# Nanobody substitutions at the surface of ClpS

ClpS is a bacterial adaptor that delivers substrates to the ATP-dependent Clp protease. The site considered here combines a largely polar loop with helices that carry aromatic and acidic side chains.

Target sequence: MMNGNHAMTKEKTHQDSKEEDVGLLDDIYTLLLINDDFNTFEFVIETLMELCHHTYEQAFQCAFITHNYGKCDVMHGAYSELEPIANTMLNRGLTVKIVL

Starting nanobody (VHH): EVQLVESGGGLVQPGRSLTLSCAASGSTISTLPMGWYRQAPGKQRELVAAIRGGWTLYADSVKGRFTISRDNAKNSIYLQMNSLRPEDTALYYCARIEKLSEGRNYWGQGTQVTVSS

In silico complex, binder last:
Amino acid sequence: MMNGNHAMTKEKTHQDSKEEDVGLLDDIYTLLLINDDFNTFEFVIETLMELCHHTYEQAFQCAFITHNYGKCDVMHGAYSELEPIANTMLNRGLTVKIVL
Amino acid sequence: EVQLVESGGGLVQPGRSLTLSCAASGSTISTLPMGWYRQAPGKQRELVAAIRGGWTLYADSVKGRFTISRDNAKNSIYLQMNSLRPEDTALYYCARIEKLSEGRNYWGQGTQVTVSS
């Protein structure tokens, strides 16, 4: 059995550099929701409840924060936990970003 | 066509109360997110309070003093403003929230609230 696969090492945290997410495997990342002119408030709330396990109150608050300020933290966790959730949100037409 | 008409603004002394009203026409608001925003001269418009269903959200600056409510039979929302302060002076807008950004909100024309001695 041969495996040439490299361990997934993401960018490490750099205090002054924000060009890419950089971190170690045990770092805590943040999933950000970014506003847009296409998705309805209802769809966003439902998606946050389904994928991020928000209560209605949490999703309502996050949707309004995103609406008014352009973005909102919606979830925190390891990169490996956030990435599939972010990909699903992207596939549904939302704009999201994983950052440290 | 959705129309929002605010009323209830005026000149009041600090510490007094006002109730703002926003009557909606052209669509039912009972299931939609609605909000009160305000804009003071030279400042950006800011969220004051929001409501959808039985859930509310308030700006930190007004928590405990302002209360948003909805009357579905009148297709209206209200803002009860207690313990008014000079910094609450602003043009207050009712908004119906459609999309994840403010660019698609439906806005009323606003009602002026002035708090001064």

All structures and outcomes below are computational predictions, with no experimental check. Numbering runs sequentially along each chain rather than following an antibody scheme. Each variant is built on, and compared with, the current lead, meaning the best design so far.

## Trp55 to His and Lys99 to Gly

Predicted binding is improved, and this pair becomes the current lead. In CDR2, His55 keeps tryptophan's contacts with target Tyr56, Glu57 and Phe60 and adds a hydrogen bond to that glutamate. In CDR3, Gly99 gives up lysine's contacts with target Asp37 and Phe38, while binder Arg104 takes over the hydrogen bond to the Phe38 backbone. Either substitution could supply the gain.

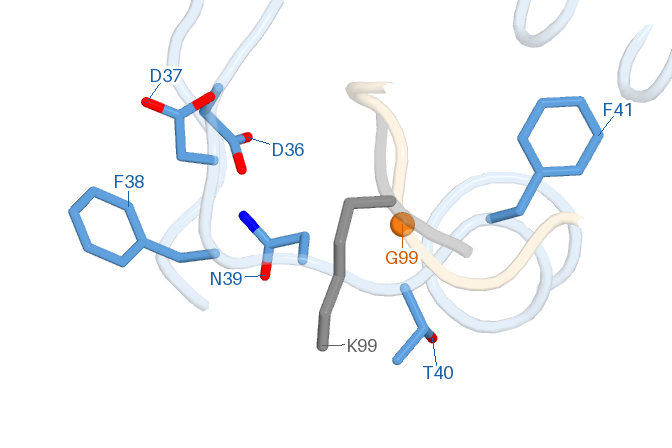
Lys99 to Gly beside target Asp37 and Phe38, with the old side chain gray, the new orange and target residues blue. Each close-up shows one of several predicted models, with close polar atoms joined by dashes; a bond that most other predictions lack is treated as absent in the text.

## Pro33 to Glu and Arg52 to Ile

The modelled interface deteriorates, so neither is kept. Binder Arg52 has a salt bridge to target Glu42 and a hydrogen bond to target Tyr56, which isoleucine cannot make. Meanwhile, Glu33 in CDR1 puts a negative charge near that same glutamate, plausibly turning attraction into repulsion.

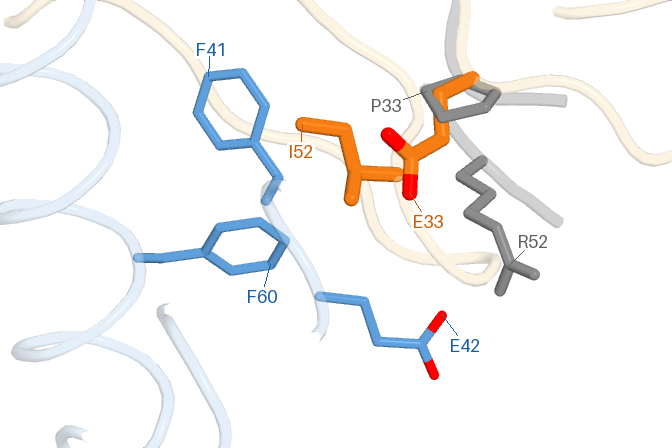
Arg52 to Ile and Pro33 to Glu near target Phe41, Glu42 and Phe60, with the old binder overlaid on the new pose.

## Glu98 to Ile

Predicted binding is essentially unchanged, and the lead keeps Glu98. Both residues meet target Phe41 through a hydrogen bond between backbones, which probably explains why the side chain matters little.

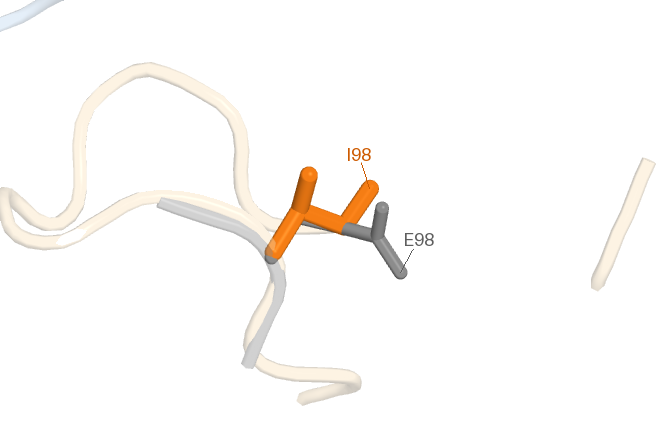
Glu98 to Ile, with no target residue near enough to draw.

## Pro33 to Asn and Gly99 to Trp

This pair sharply reduces predicted binding and is dropped. The variant cannot be placed reliably, so its contacts are unknown. Tryptophan may crowd the target loop that glycine only skims, but the polar Asn33 could also contribute.

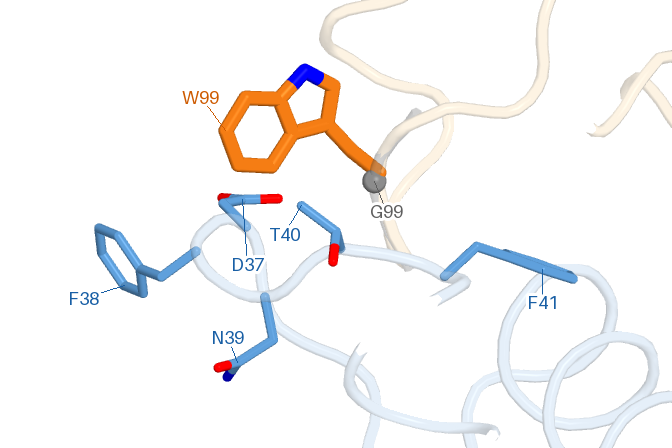
Gly99 to Trp beside target residues Asp37 through Phe41.

## Pro33 to Leu

With this single substitution the modelled interface improves, and Leu33 is carried forward. Proline rests against target Phe41 and Glu42, whereas leucine spans Phe41 and Phe60. A longer hydrophobic side chain appears to suit these two aromatic rings.

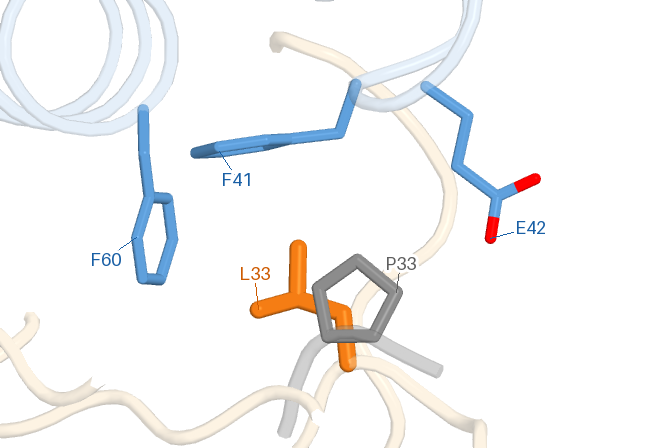
Pro33 to Leu with target Phe41, Glu42 and Phe60.

## Leu57 to Val and Glu98 to Val

Predicted binding is improved, and both valines join the current lead. Val57 stays against target Phe60 and Phe64 but no longer reaches Gln61. Val98 preserves the backbone bond to target Phe41. The contacts do not explain the gain or assign it to either substitution.

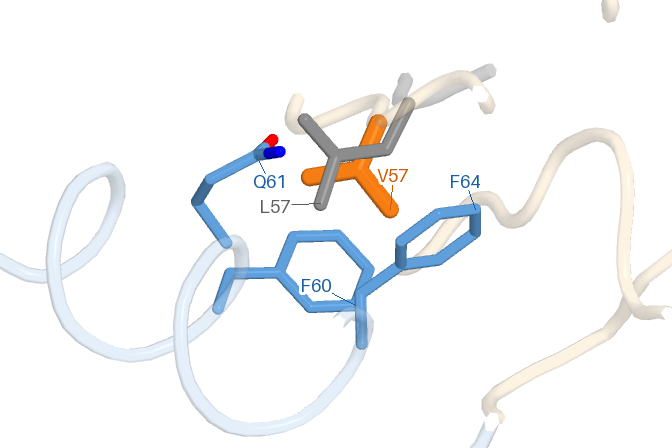
Leu57 to Val with target Phe60, Gln61 and Phe64.

## His55 to Asp and Ile97 to Leu

Together these reduce predicted binding, and the lead stands. Asp55 still touches target Tyr56 and Phe60, but histidine's hydrogen bond to target Glu57 gives way to neighbouring negative charges. Leu97 contacts target Phe41 as isoleucine does. Repulsion is the likelier cause, though it is not tested alone.

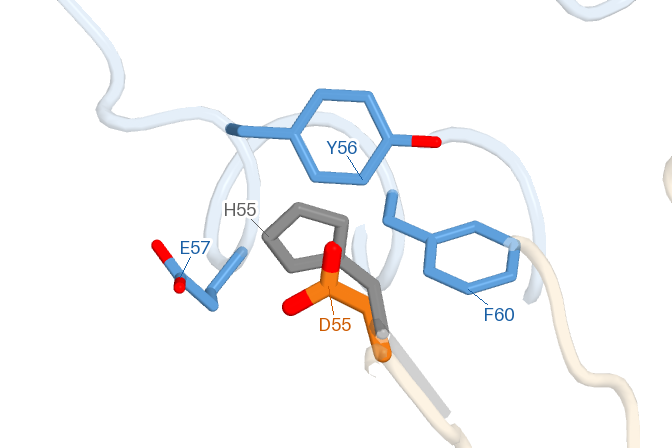
His55 to Asp near target Tyr56, Glu57 and Phe60.

## Arg52 to Val and Arg104 to Glu

The modelled interface deteriorates severely, so both arginines stay. Val52 touches target Tyr56 and Phe60 but loses the Glu42 salt bridge and the Tyr56 hydrogen bond. Glu104 loses the bond to the target Phe38 backbone and finds no lasting replacement. The binder also becomes more negative, which probably suits this acidic site poorly.

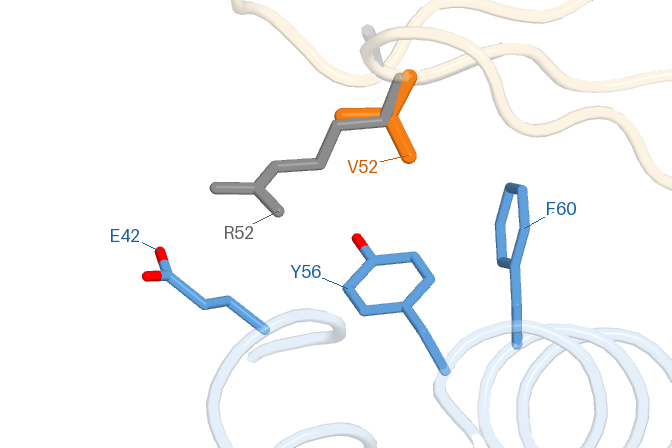
Arg52 to Val near target Glu42, Tyr56 and Phe60.

## Thr28 to Ser and Gly99 to Lys

Predicted binding is reduced, and the pair is set aside. Binder position 28 has no persistent target contact with either residue. Lys99 again lies along target Asp37, Phe38 and Thr40 and bonds to the Phe38 backbone, while binder Arg104 loses that bond. The two side chains may compete for one backbone carbonyl.

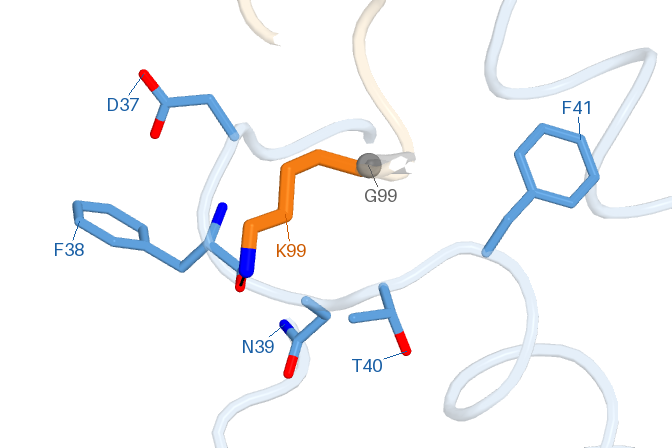
Gly99 to Lys beside target Asp37, Phe38 and Thr40.

## Gly54 to Ser and Val57 to Asn

This variant leaves predicted binding about unchanged and is not adopted. Binder position 54 engages the target in neither form. Asn57 keeps the contacts with target Phe60 and Phe64 and adds Gln61, suggesting that a neutral polar residue is tolerated here.

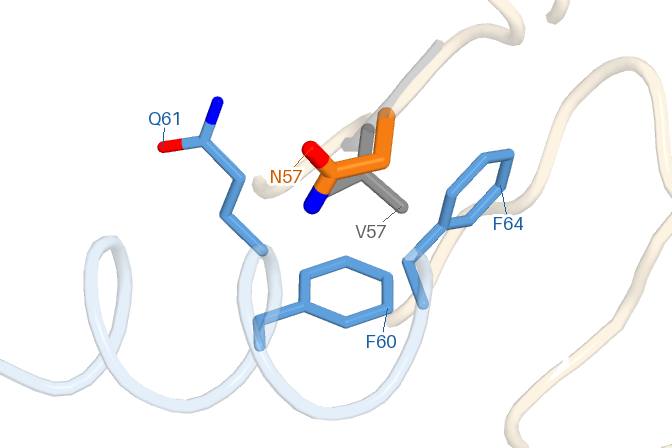
Val57 to Asn with target Phe60, Gln61 and Phe64.

## Gly99 to Val

Valine alone reduces predicted binding, so glycine remains. It makes closer contact with target Asp37, Phe38 and Asn39, yet binder Ser101 loses its hydrogen bond to Asp37, and binder Arg104 its bond to Phe38. As with lysine, a side chain here seems to cost its neighbours more than it contributes.

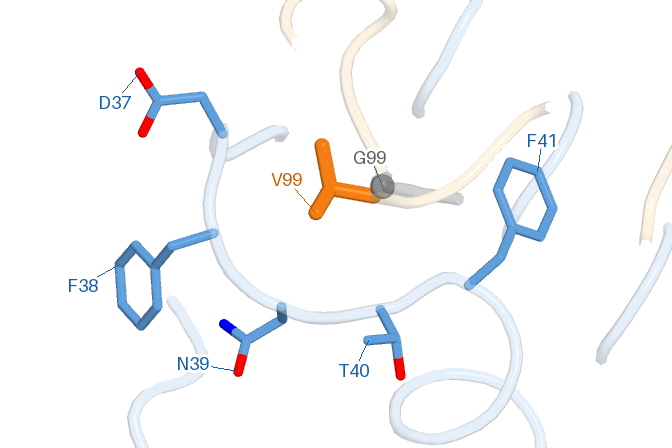
Gly99 to Val beside target Asp37, Phe38 and Asn39.

## Arg52 to Met and Ser101 to Tyr

Predicted binding is greatly reduced, and both are discarded. Met52 reaches target Glu42 but offers neither the salt bridge nor the bond to target Tyr56. Tyr101 still touches target Asp37, without serine's hydrogen bonds to that residue and the Asp36 backbone. Either loss of polar pairing could matter.

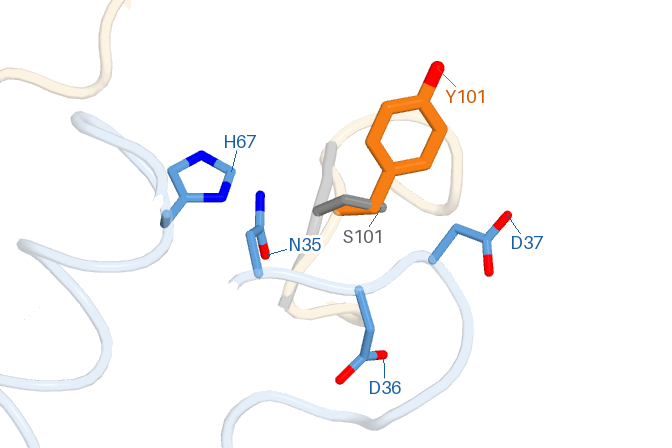
Ser101 to Tyr near target Asn35, Asp36, Asp37 and His67.

## Gly99 to Val and Leu100 to His

The modelled interface deteriorates badly, and the lead is retained. The variant's placement is too uncertain to read contacts from. In the lead, Leu100 nestles among target Asn35, Val44, Ala63 and Thr66, where a polar ring may fit poorly. Val99 is already unfavorable alone, so histidine cannot take all the blame.

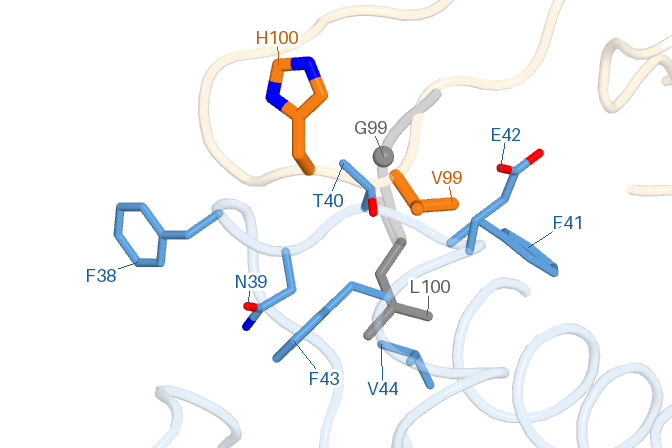
Leu100 to His and Gly99 to Val, overlaid on the earlier pose, with target Phe38 through Val44.

## Val57 to Glu and Leu100 to Thr

Here predicted binding is reduced, and neither is carried forward. Thr100 gains hydrogen bonds to the target loop but gives up leucine's packing with target Val44, Ala63 and Thr66. Binder Ser101 also loses its bond to target Asp37. Polar bonds may not repay the lost hydrophobic burial, although the new binder glutamate, beside target Phe60, Gln61 and Phe64, could share the cost.

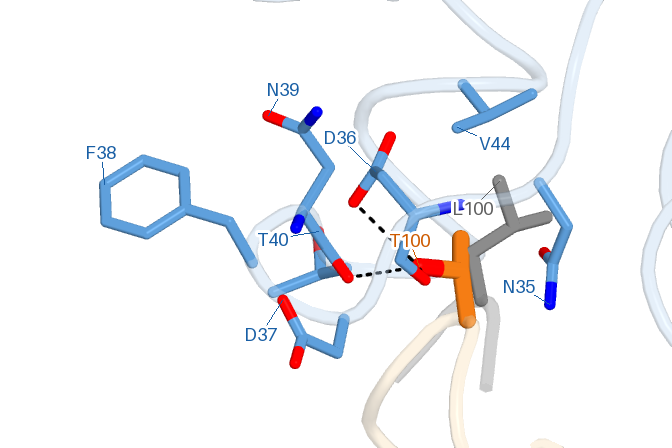
Leu100 to Thr with target Asn35, Asp36, Asn39 and Val44.

## Tyr58 to Asp and Ala59 to Trp

Predicted binding is roughly unchanged, so the lead stays. Binder position 58 only grazes the target either way. Trp59 extends alanine's contact with target Phe64 to Ile65, Asn68 and Tyr69, but the broader footprint brings this pair no clear benefit.

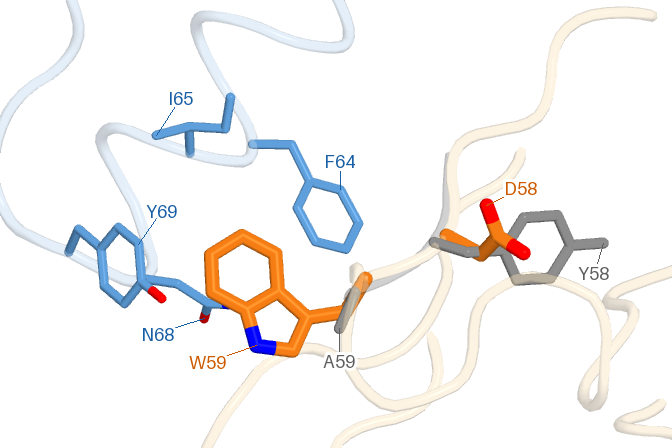
Ala59 to Trp and Tyr58 to Asp near target Phe64, Ile65, Asn68 and Tyr69.

## Ser101 to Phe

On its own, this substitution greatly reduces predicted binding and is rejected. Phenylalanine stays against target Asp37 but loses the hydrogen bonds to it and to the Asp36 backbone. Tyrosine loses the same bonds despite its hydroxyl, so serine's short reach probably matters along with its polarity.

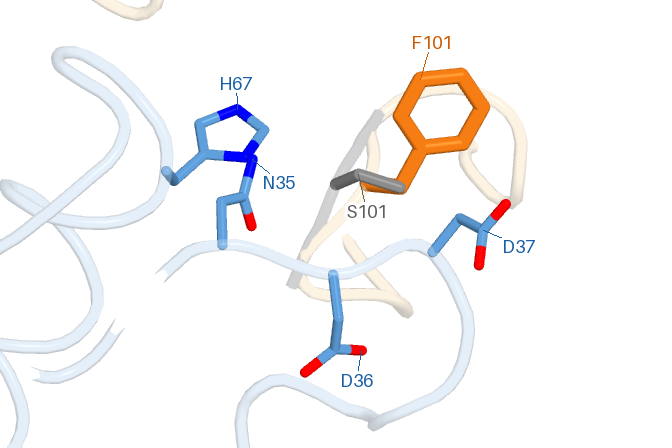
Ser101 to Phe near target Asn35, Asp36, Asp37 and His67.

## Val57 to Gln

The modelled interface neither improves nor deteriorates appreciably, and valine is kept. Like asparagine, glutamine touches target Gln61 as well as Phe60 and Phe64, again suggesting a tolerant position.

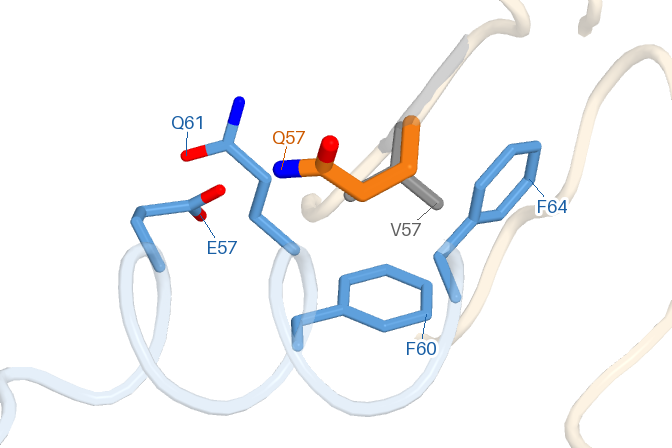
Binder Val57 to Gln with target Glu57, Phe60, Gln61 and Phe64.

## The final lead and what ClpS favors

The best design overall carries Pro33 to Leu, Trp55 to His, Leu57 to Val, Glu98 to Val and Lys99 to Gly. Its predicted binding is greatly improved over the start, and its interface is modelled with confidence.

Final sequence: EVQLVESGGGLVQPGRSLTLSCAASGSTISTLLMGWYRQAPGKQRELVAAIRGGHTVYADSVKGRFTISRDNAKNSIYLQMNSLRPEDTALYYCARIVGLSEGRNYWGQGTQVTVSS

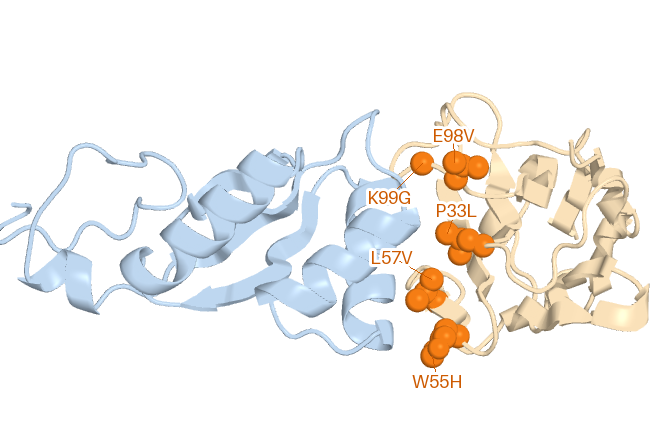
The final complex, with the target pale blue, the binder pale orange and side chains that differ from the start as orange spheres.

The predictions favor hydrophobic packing bordered by well-matched polar groups. Binder Leu33 bridges target Phe41 and Phe60, and a small hydrogen-bonding serine at 101 engages target Asp36 and Asp37. Glycine at 99 appears to leave binder Ser101 and Arg104 room to bond with the target loop. Paired substitutions, which are less conclusive, support Leu100 against target Val44 and Ala63, a positive Arg52 opposite target Glu42, and His55 bonded to target Glu57.

Binder positions 57 and 98 allow more freedom. The predictions argue against acidic residues facing the target's glutamates, added bulk at binder 99, aromatic rings at 101 and, more tentatively, polar residues at 100. Extra contacts are worth little in these models when they displace a neighbour's hydrogen bonds.